# Substitutions in a minibinder against a PDEase domain-containing protein

The target was a PDEase domain-containing protein from Euteleostomi.

Target sequence: MDCHKYSIVFFWTKGNQILSALSVEEYKATLKIIKQAILATDLALYIKRRGEFFDLLRNNQFNLQDLYQKELFLAMLMTACDLSAITKPWPVQQRIAELVAAEFFDQGDKERQELNIEPTDLMNREKKNKIPSMQVGFIDAICLQLYEALTYISEACYPLLEGCRKNRQKWQTLSEEQENNLIIGESNQPKRN

Starting binder sequence: MSFRKRFVDFLKKMMRLFDKMSKSGDKDKNKKLLDELLADFADFLKNNDFPFSSEEREKREKR

All structures and binding effects described here were predicted by computer, not measured in a laboratory.

1. The first mutant changed binder Arg57 to Lys, at a helix 3 position with no lasting target contact. Our model estimated that binding was essentially unchanged, so the starting design remained the baseline. The binder's placement shifted, but lysine found no partner either, and the positive charge was conserved.

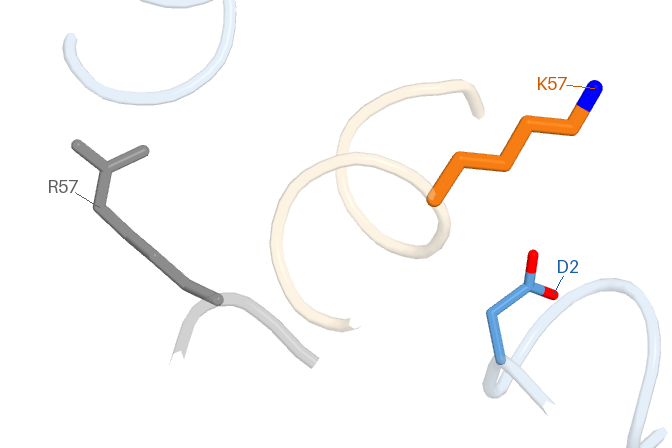
Arg57 to Lys near target Asp2, with the old binder overlaid on the new pose (old side chain gray, new orange, target blue). Throughout, dashed lines are the polar contacts of just the one model drawn; the text goes by what most predictions agree on, which may be fewer bonds.

2. Binder Arg4, in helix 1 and without a steady partner, was changed to Ala. With this substitution the complex was predicted to be more stable, and the mutant became the baseline. Ala4 rested against target Lys14 as the binder repositioned, while binder Phe7 lost target Met78 and binder Phe50 lost target Ala85 and Ile96. Removing a long, positive side chain may have eased the approach to that lysine.

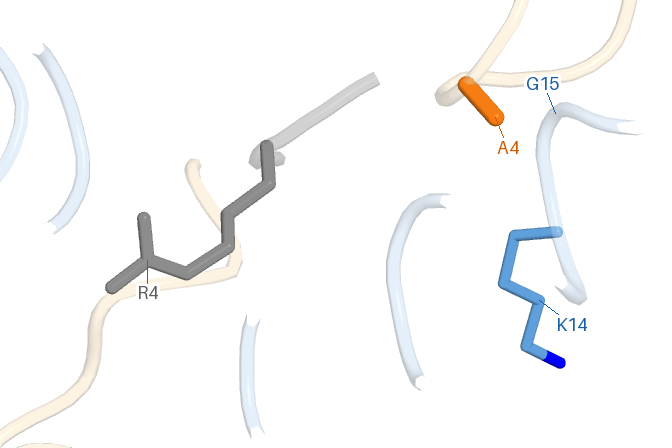
Arg4 to Ala near target Lys14 and Gly15, with the old binder overlaid on the new pose.

3. Binder Leu38, in helix 2 against target Phe73, Ile153, Ser154 and Cys157, was changed to Asn. This form performed far worse than the baseline in the prediction and was dropped. No reliable bound arrangement emerged. Asparagine is near leucine in size, but burying its polar amide in this largely hydrophobic patch was probably costly.

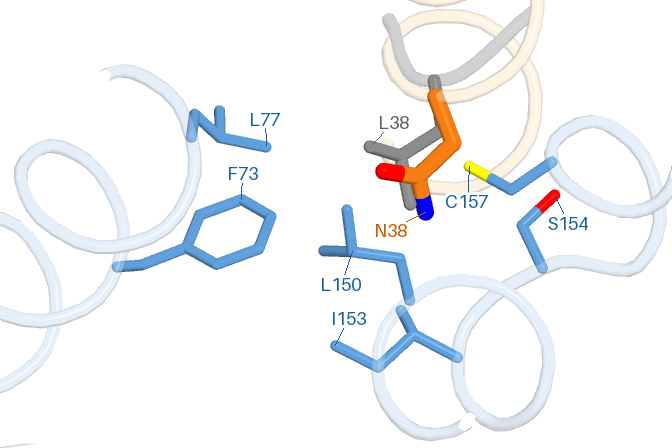
Leu38 to Asn, overlaid on the baseline pose near target Phe73, Ile153, Ser154 and Cys157.

4. This mutant combined binder Leu34 to Tyr, Leu38 to Asn and Phe41 to Tyr, all in helix 2. Leu34 had touched target Leu64, Phe73 and Ile153, Leu38 the patch just described, and Phe41 target Leu77, Ala80, Cys81 and Leu160. The combination was predicted to hinder binding severely and was discarded. Again, the model could not place the binder with confidence. Asn38 alone had been enough for that, so the tyrosines' effects remained unknown.

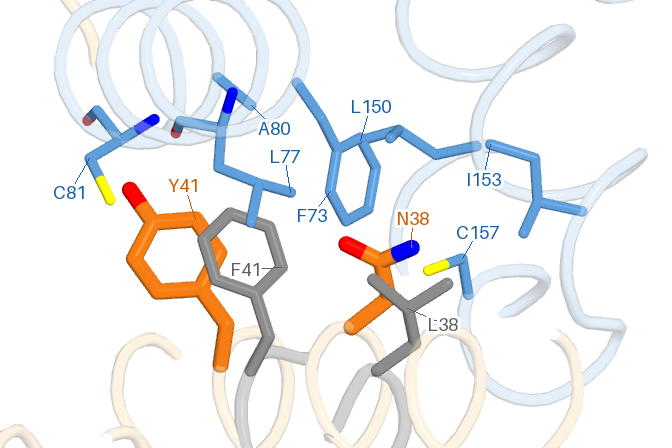
Phe41 to Tyr and Leu38 to Asn, overlaid on the baseline pose near target Phe73, Leu77, Cys81 and Ile153.

5. Binder Leu11 to Ile came with Glu55 to Ala and Arg63 to Lys. Leu11, in helix 1, had touched target Ile33, Glu55 lay near the like-charged target Glu103, and Arg63 had no regular partner. Predicted binding held steady, and the baseline stayed. Ile11 only grazed target Met78, and the other two made no lasting contact. Relief of charge repulsion may have been minor, or offset by looser packing.

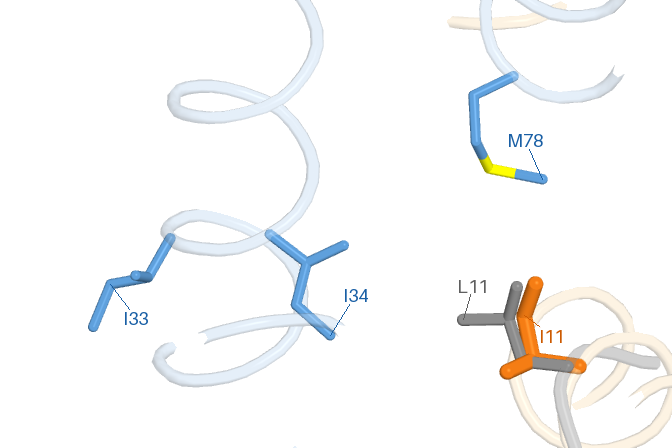
Leu11 to Ile near target Ile33, Ile34 and Met78.

6. The next mutant carried binder Asn30 to Arg and Lys46 to Ile in helix 2, plus Glu56 to Phe in helix 3. Asn30 had brushed target Gln65, the Lys46 backbone had hydrogen-bonded to target Lys88, and Glu56 had no steady contact. Our model estimated that the set boosted binding, and all three were carried forward. Arg30 lay against target Gln65, Ile46 against target Pro159 and Phe56 against target Leu99, although binder Met21 lost a backbone hydrogen bond to Gln65 as the binder moved. Added nonpolar contact plausibly helped, but no substitution could be credited alone.

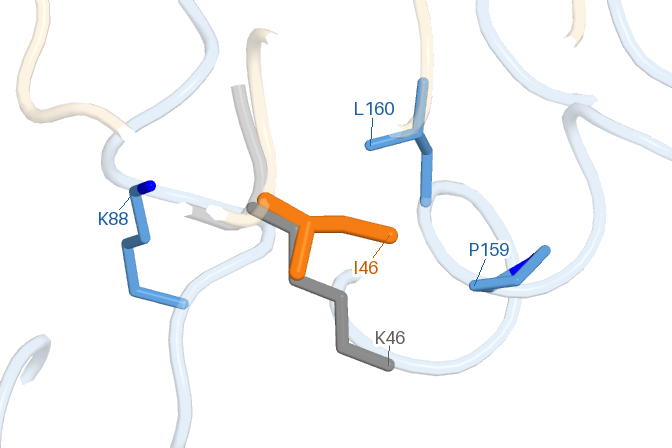
Lys46 to Ile near target Lys88, Pro159 and Leu160.

7. Binder Phe56, resting on target Leu99, was changed to Met. The complex was expected to be about as stable as before, so Phe56 stayed. In a shifted arrangement, methionine reached target Tyr6 and Ser7 instead, suggesting that an aromatic ring was not essential here.

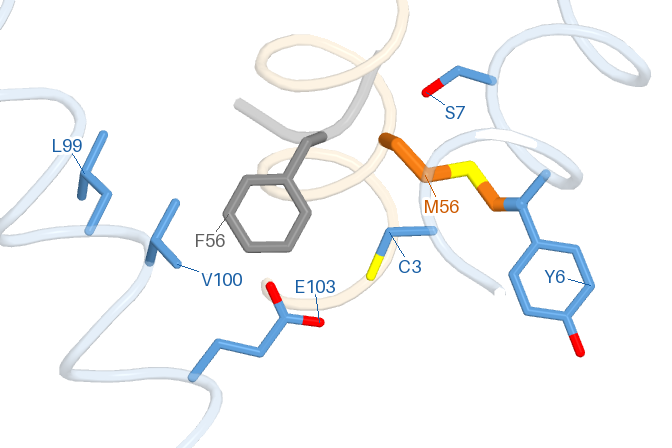
Phe56 to Met near target Tyr6, Ser7 and Leu99.

8. Binder Ser22, which hydrogen-bonded from the end of helix 1 to target Lys70, was changed to Thr. The modelled mutant performed on a par with the baseline and was not adopted. Thr22 made a backbone hydrogen bond to target Gln65, and the repositioned binder brought its Phe52 against target Ile96. The new contacts may simply have balanced the lost one.

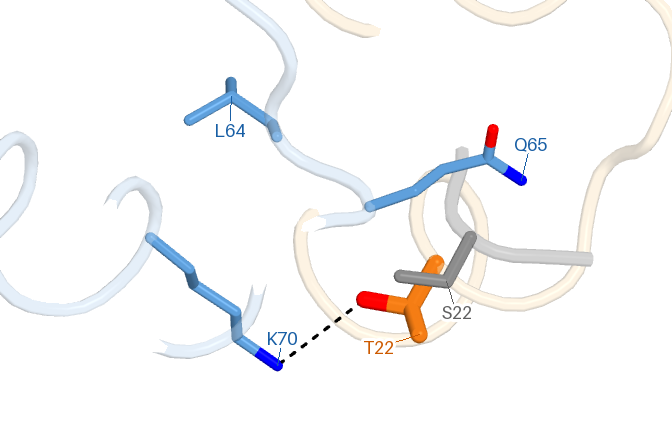
Ser22 to Thr near target Leu64, Gln65 and Lys70.

9. Binder Ser22, still bonded to target Lys70 in the baseline, was next changed to Glu. The substitution was predicted to be roughly neutral, and serine stayed. After a shift in placement, Glu22 made only glancing contact with target Gln65 and Lys70. Together with the threonine result, this suggested that serine's hydrogen bond was dispensable.

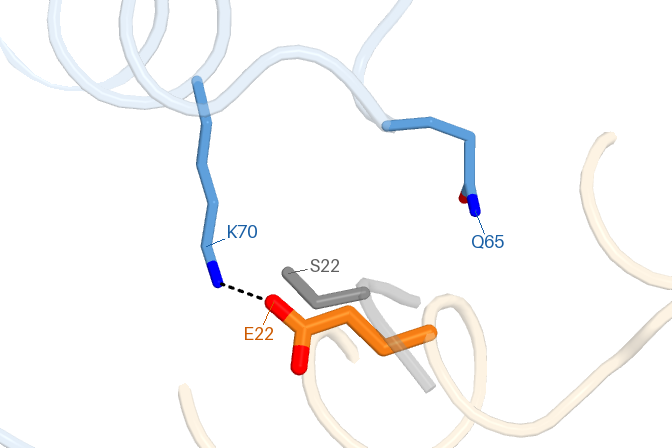
Ser22 to Glu near target Gln65 and Lys70.

10. This mutant joined binder Leu11 to Val, Ser22 to Glu and Asp49 to Gly. Leu11 had touched target Ile34, Ser22 had bonded to target Lys70, and Asp49, in the loop after helix 2, had lightly touched target Lys88. Predicted binding was lower, and the baseline stood. The binder moved, with Val11 meeting target Ile33, Glu22 skimming target Gln65 and Gly49 finding no partner. Since Glu22 alone had been neutral, the shorter valine or the flexible, uncharged glycine seemed likelier causes.

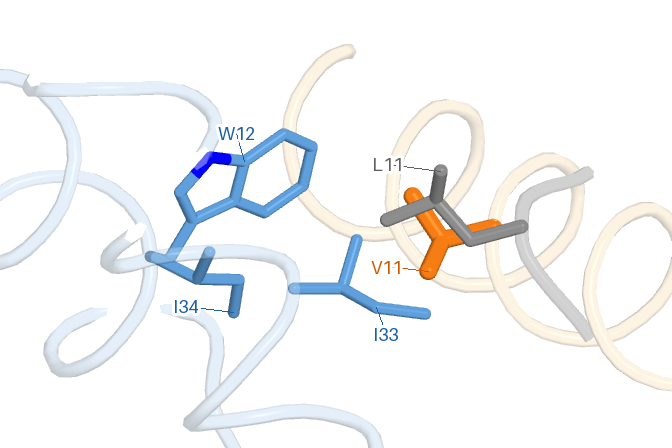
Leu11 to Val near target Trp12, Ile33 and Ile34.

11. Binder Phe18, in helix 1 against target Leu64, Lys70 and Phe73, was changed to Leu. Our model estimated that this strengthened binding, and the mutant became the baseline. Leu18 kept target Lys70 and Phe73 while trading Leu64 for Leu74. Binder Leu11, Met15 and Leu37 also gained contacts with target Met78, Leu74 and Phe73, respectively. The smaller side chain probably let both helices settle more snugly onto this hydrophobic surface.

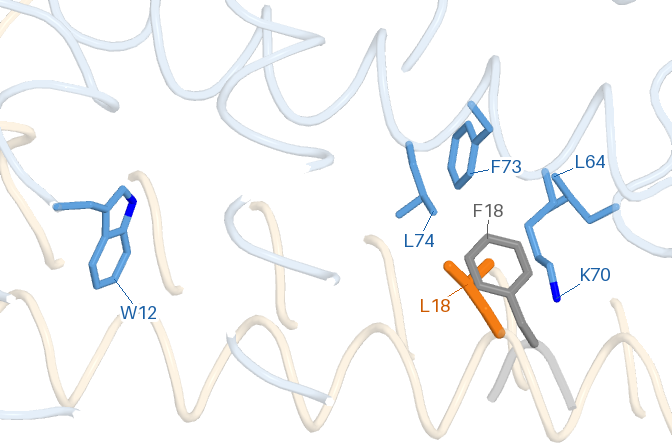
Phe18 to Leu near target Leu64, Lys70, Phe73 and Leu74.

12. Binder Val8 to Ala came with Leu45 to Ala and Phe50 to Glu. Val8 had no steady contact, Leu45 in helix 2 had touched target Cys81, Ser84 and Leu160, and Phe50 in the following loop had touched Cys81. The complex was predicted to be far less stable, and the set was rejected. Ala45 kept only Leu160 and the existing backbone hydrogen bond to target Lys88, while Ala8 and Glu50 had no partners. As the binder shifted, its Met14 gained target Met78, but its Met15, Ser22 and Asp49 lost contacts with target Leu74, Gln65 and Lys88, respectively. Stripping hydrophobic cover from around Cys81 was a likely cause, though neither substitution there was tested alone.

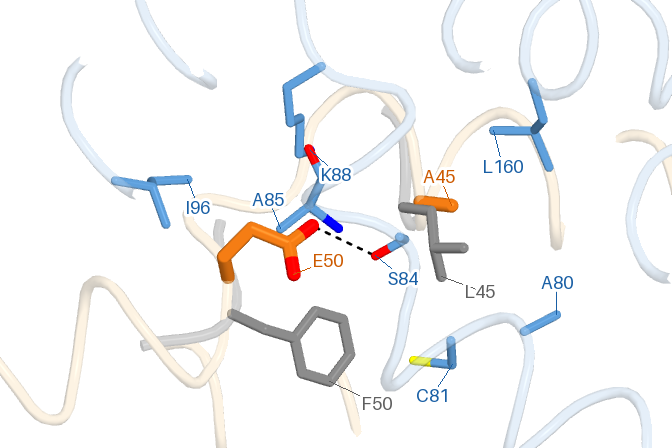
Leu45 to Ala and Phe50 to Glu near target Cys81, Ser84, Lys88 and Leu160.

13. Binder Phe52, a loop residue just brushing target Ser7, was changed to His. In the prediction this form matched the baseline, which was retained. His52 lay against target Ile96 after some repositioning. The phenylalanine had apparently contributed little that a more polar ring could not supply.

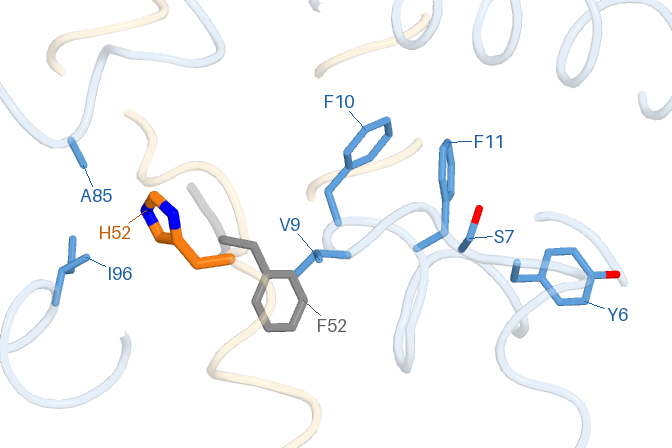
Phe52 to His near target Ser7, Phe10, Phe11 and Ile96.

14. This mutant combined binder Ser22 to Glu, Asp49 to Gly and Phe52 to Leu. Ser22 had hydrogen-bonded to target Gln65 and Lys70, Asp49 had by now formed a salt bridge with target Lys88, and Phe52 had grazed target Ser7. The set was predicted to hinder binding and was dropped. In the shifted complex, Glu22 kept the backbone bond to Gln65, and both it and binder Asp19 formed salt bridges with Lys70. Gly49 and Leu52 had no steady contacts. Both mutants containing Gly49 had now fared worse, pointing to the lost charge or a looser loop without isolating either.

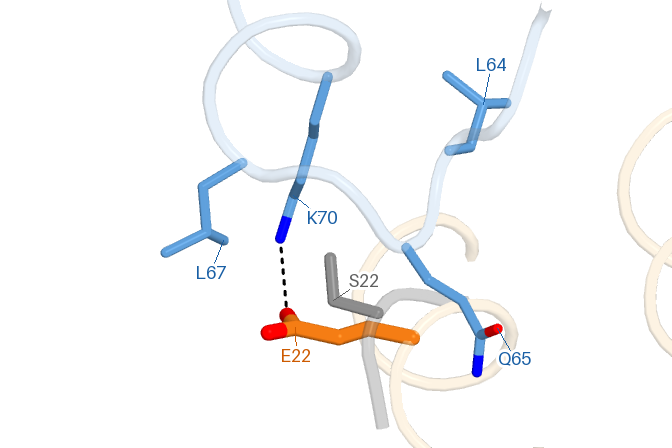
Ser22 to Glu near target Leu64, Gln65, Leu67 and Lys70.

15. Binder Ala39 to Lys came with Phe52 to Leu and Arg60 to Lys. Ala39 in helix 2 and Phe52 had lightly touched target Ala156 and Ser7, respectively, while Arg60 in helix 3 had rested on target Phe104. Predicted binding was about level, leaving the baseline in place. With the binder shifted, Lys39 lay against target Ala156 and Leu52 against target Ile96 and Leu99, but Lys60 lost its partner. These gains and losses may have cancelled.

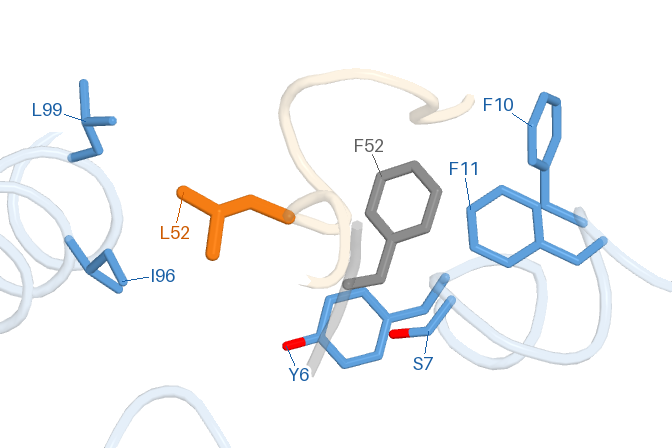
Phe52 to Leu near target Ser7, Ile96 and Leu99.

16. Binder Val8 to Ala and Ser22 to Glu were combined with Ser53 to Phe. Val8 had no regular partner, Ser22 had bonded to target Gln65 and Lys70, and the loop residue Ser53 had skimmed target Asp82. Our model estimated little change in binding, and the baseline stayed. Ala8 remained unengaged, Glu22 kept the backbone bond and formed a salt bridge with Lys70, and Phe53 met target Ala85 and Ile96. Binder Leu11 lost target Met78 in the accompanying shift, perhaps offsetting those additions.

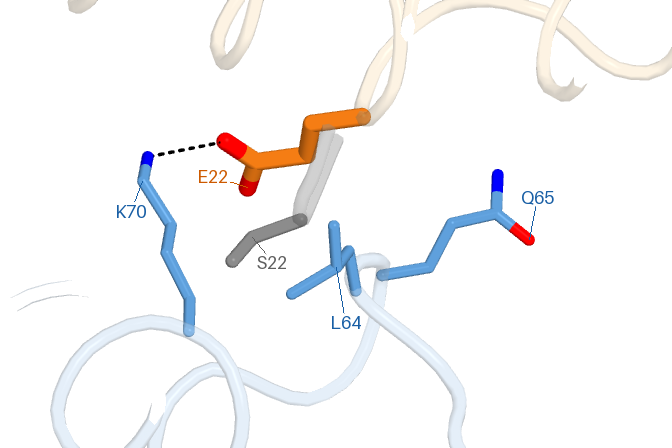
Ser22 to Glu near target Leu64, Gln65 and Lys70.

The best design was mutant 11, carrying Arg4 to Ala, Phe18 to Leu, Asn30 to Arg, Lys46 to Ile and Glu56 to Phe. It was predicted to bind far better than the starting design, with a confidently modelled interface.

Final binder sequence: MSFAKRFVDFLKKMMRLLDKMSKSGDKDKRKKLLDELLADFADFLINNDFPFSSEFREKREKR

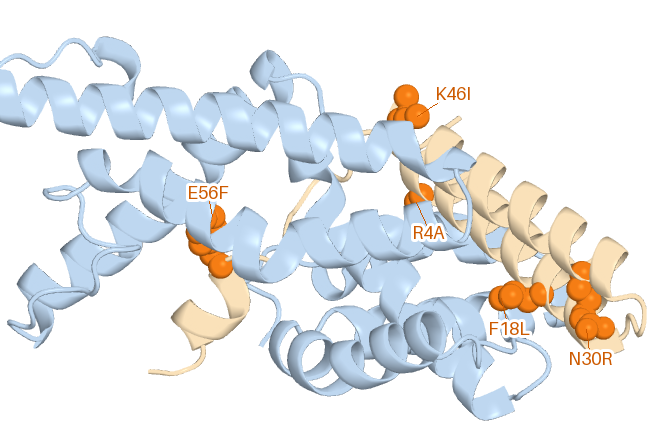
The final complex, with the target pale blue, the binder pale orange and the side chains that differ from the start shown as orange spheres.

Overall, the predictions favored a continuous hydrophobic face on binder helix 2. Leu34, Leu38, Phe41 and Leu45 covered the target from Phe73 and Ile153 to Cys81 and Leu160, with binder Phe50 adjoining. The clearest single requirement was a nonpolar side chain at binder position 38. In helix 1, the predictions preferred leucine to phenylalanine at 18, beside target Phe73 and Leu74, and alanine to arginine at 4. Binder Arg30, Ile46 and Phe56 were favored as a group.

At the margins, binder positions 22, 52, 56 and 57 tolerated the single substitutions tried, and extra salt bridges to target Lys70 brought no evident predicted gain. The results argued against asparagine at binder position 38 and, on evidence from combined mutants only, against shrinking Leu45, putting a charge at 50, or replacing Asp49, the partner of target Lys88, with glycine.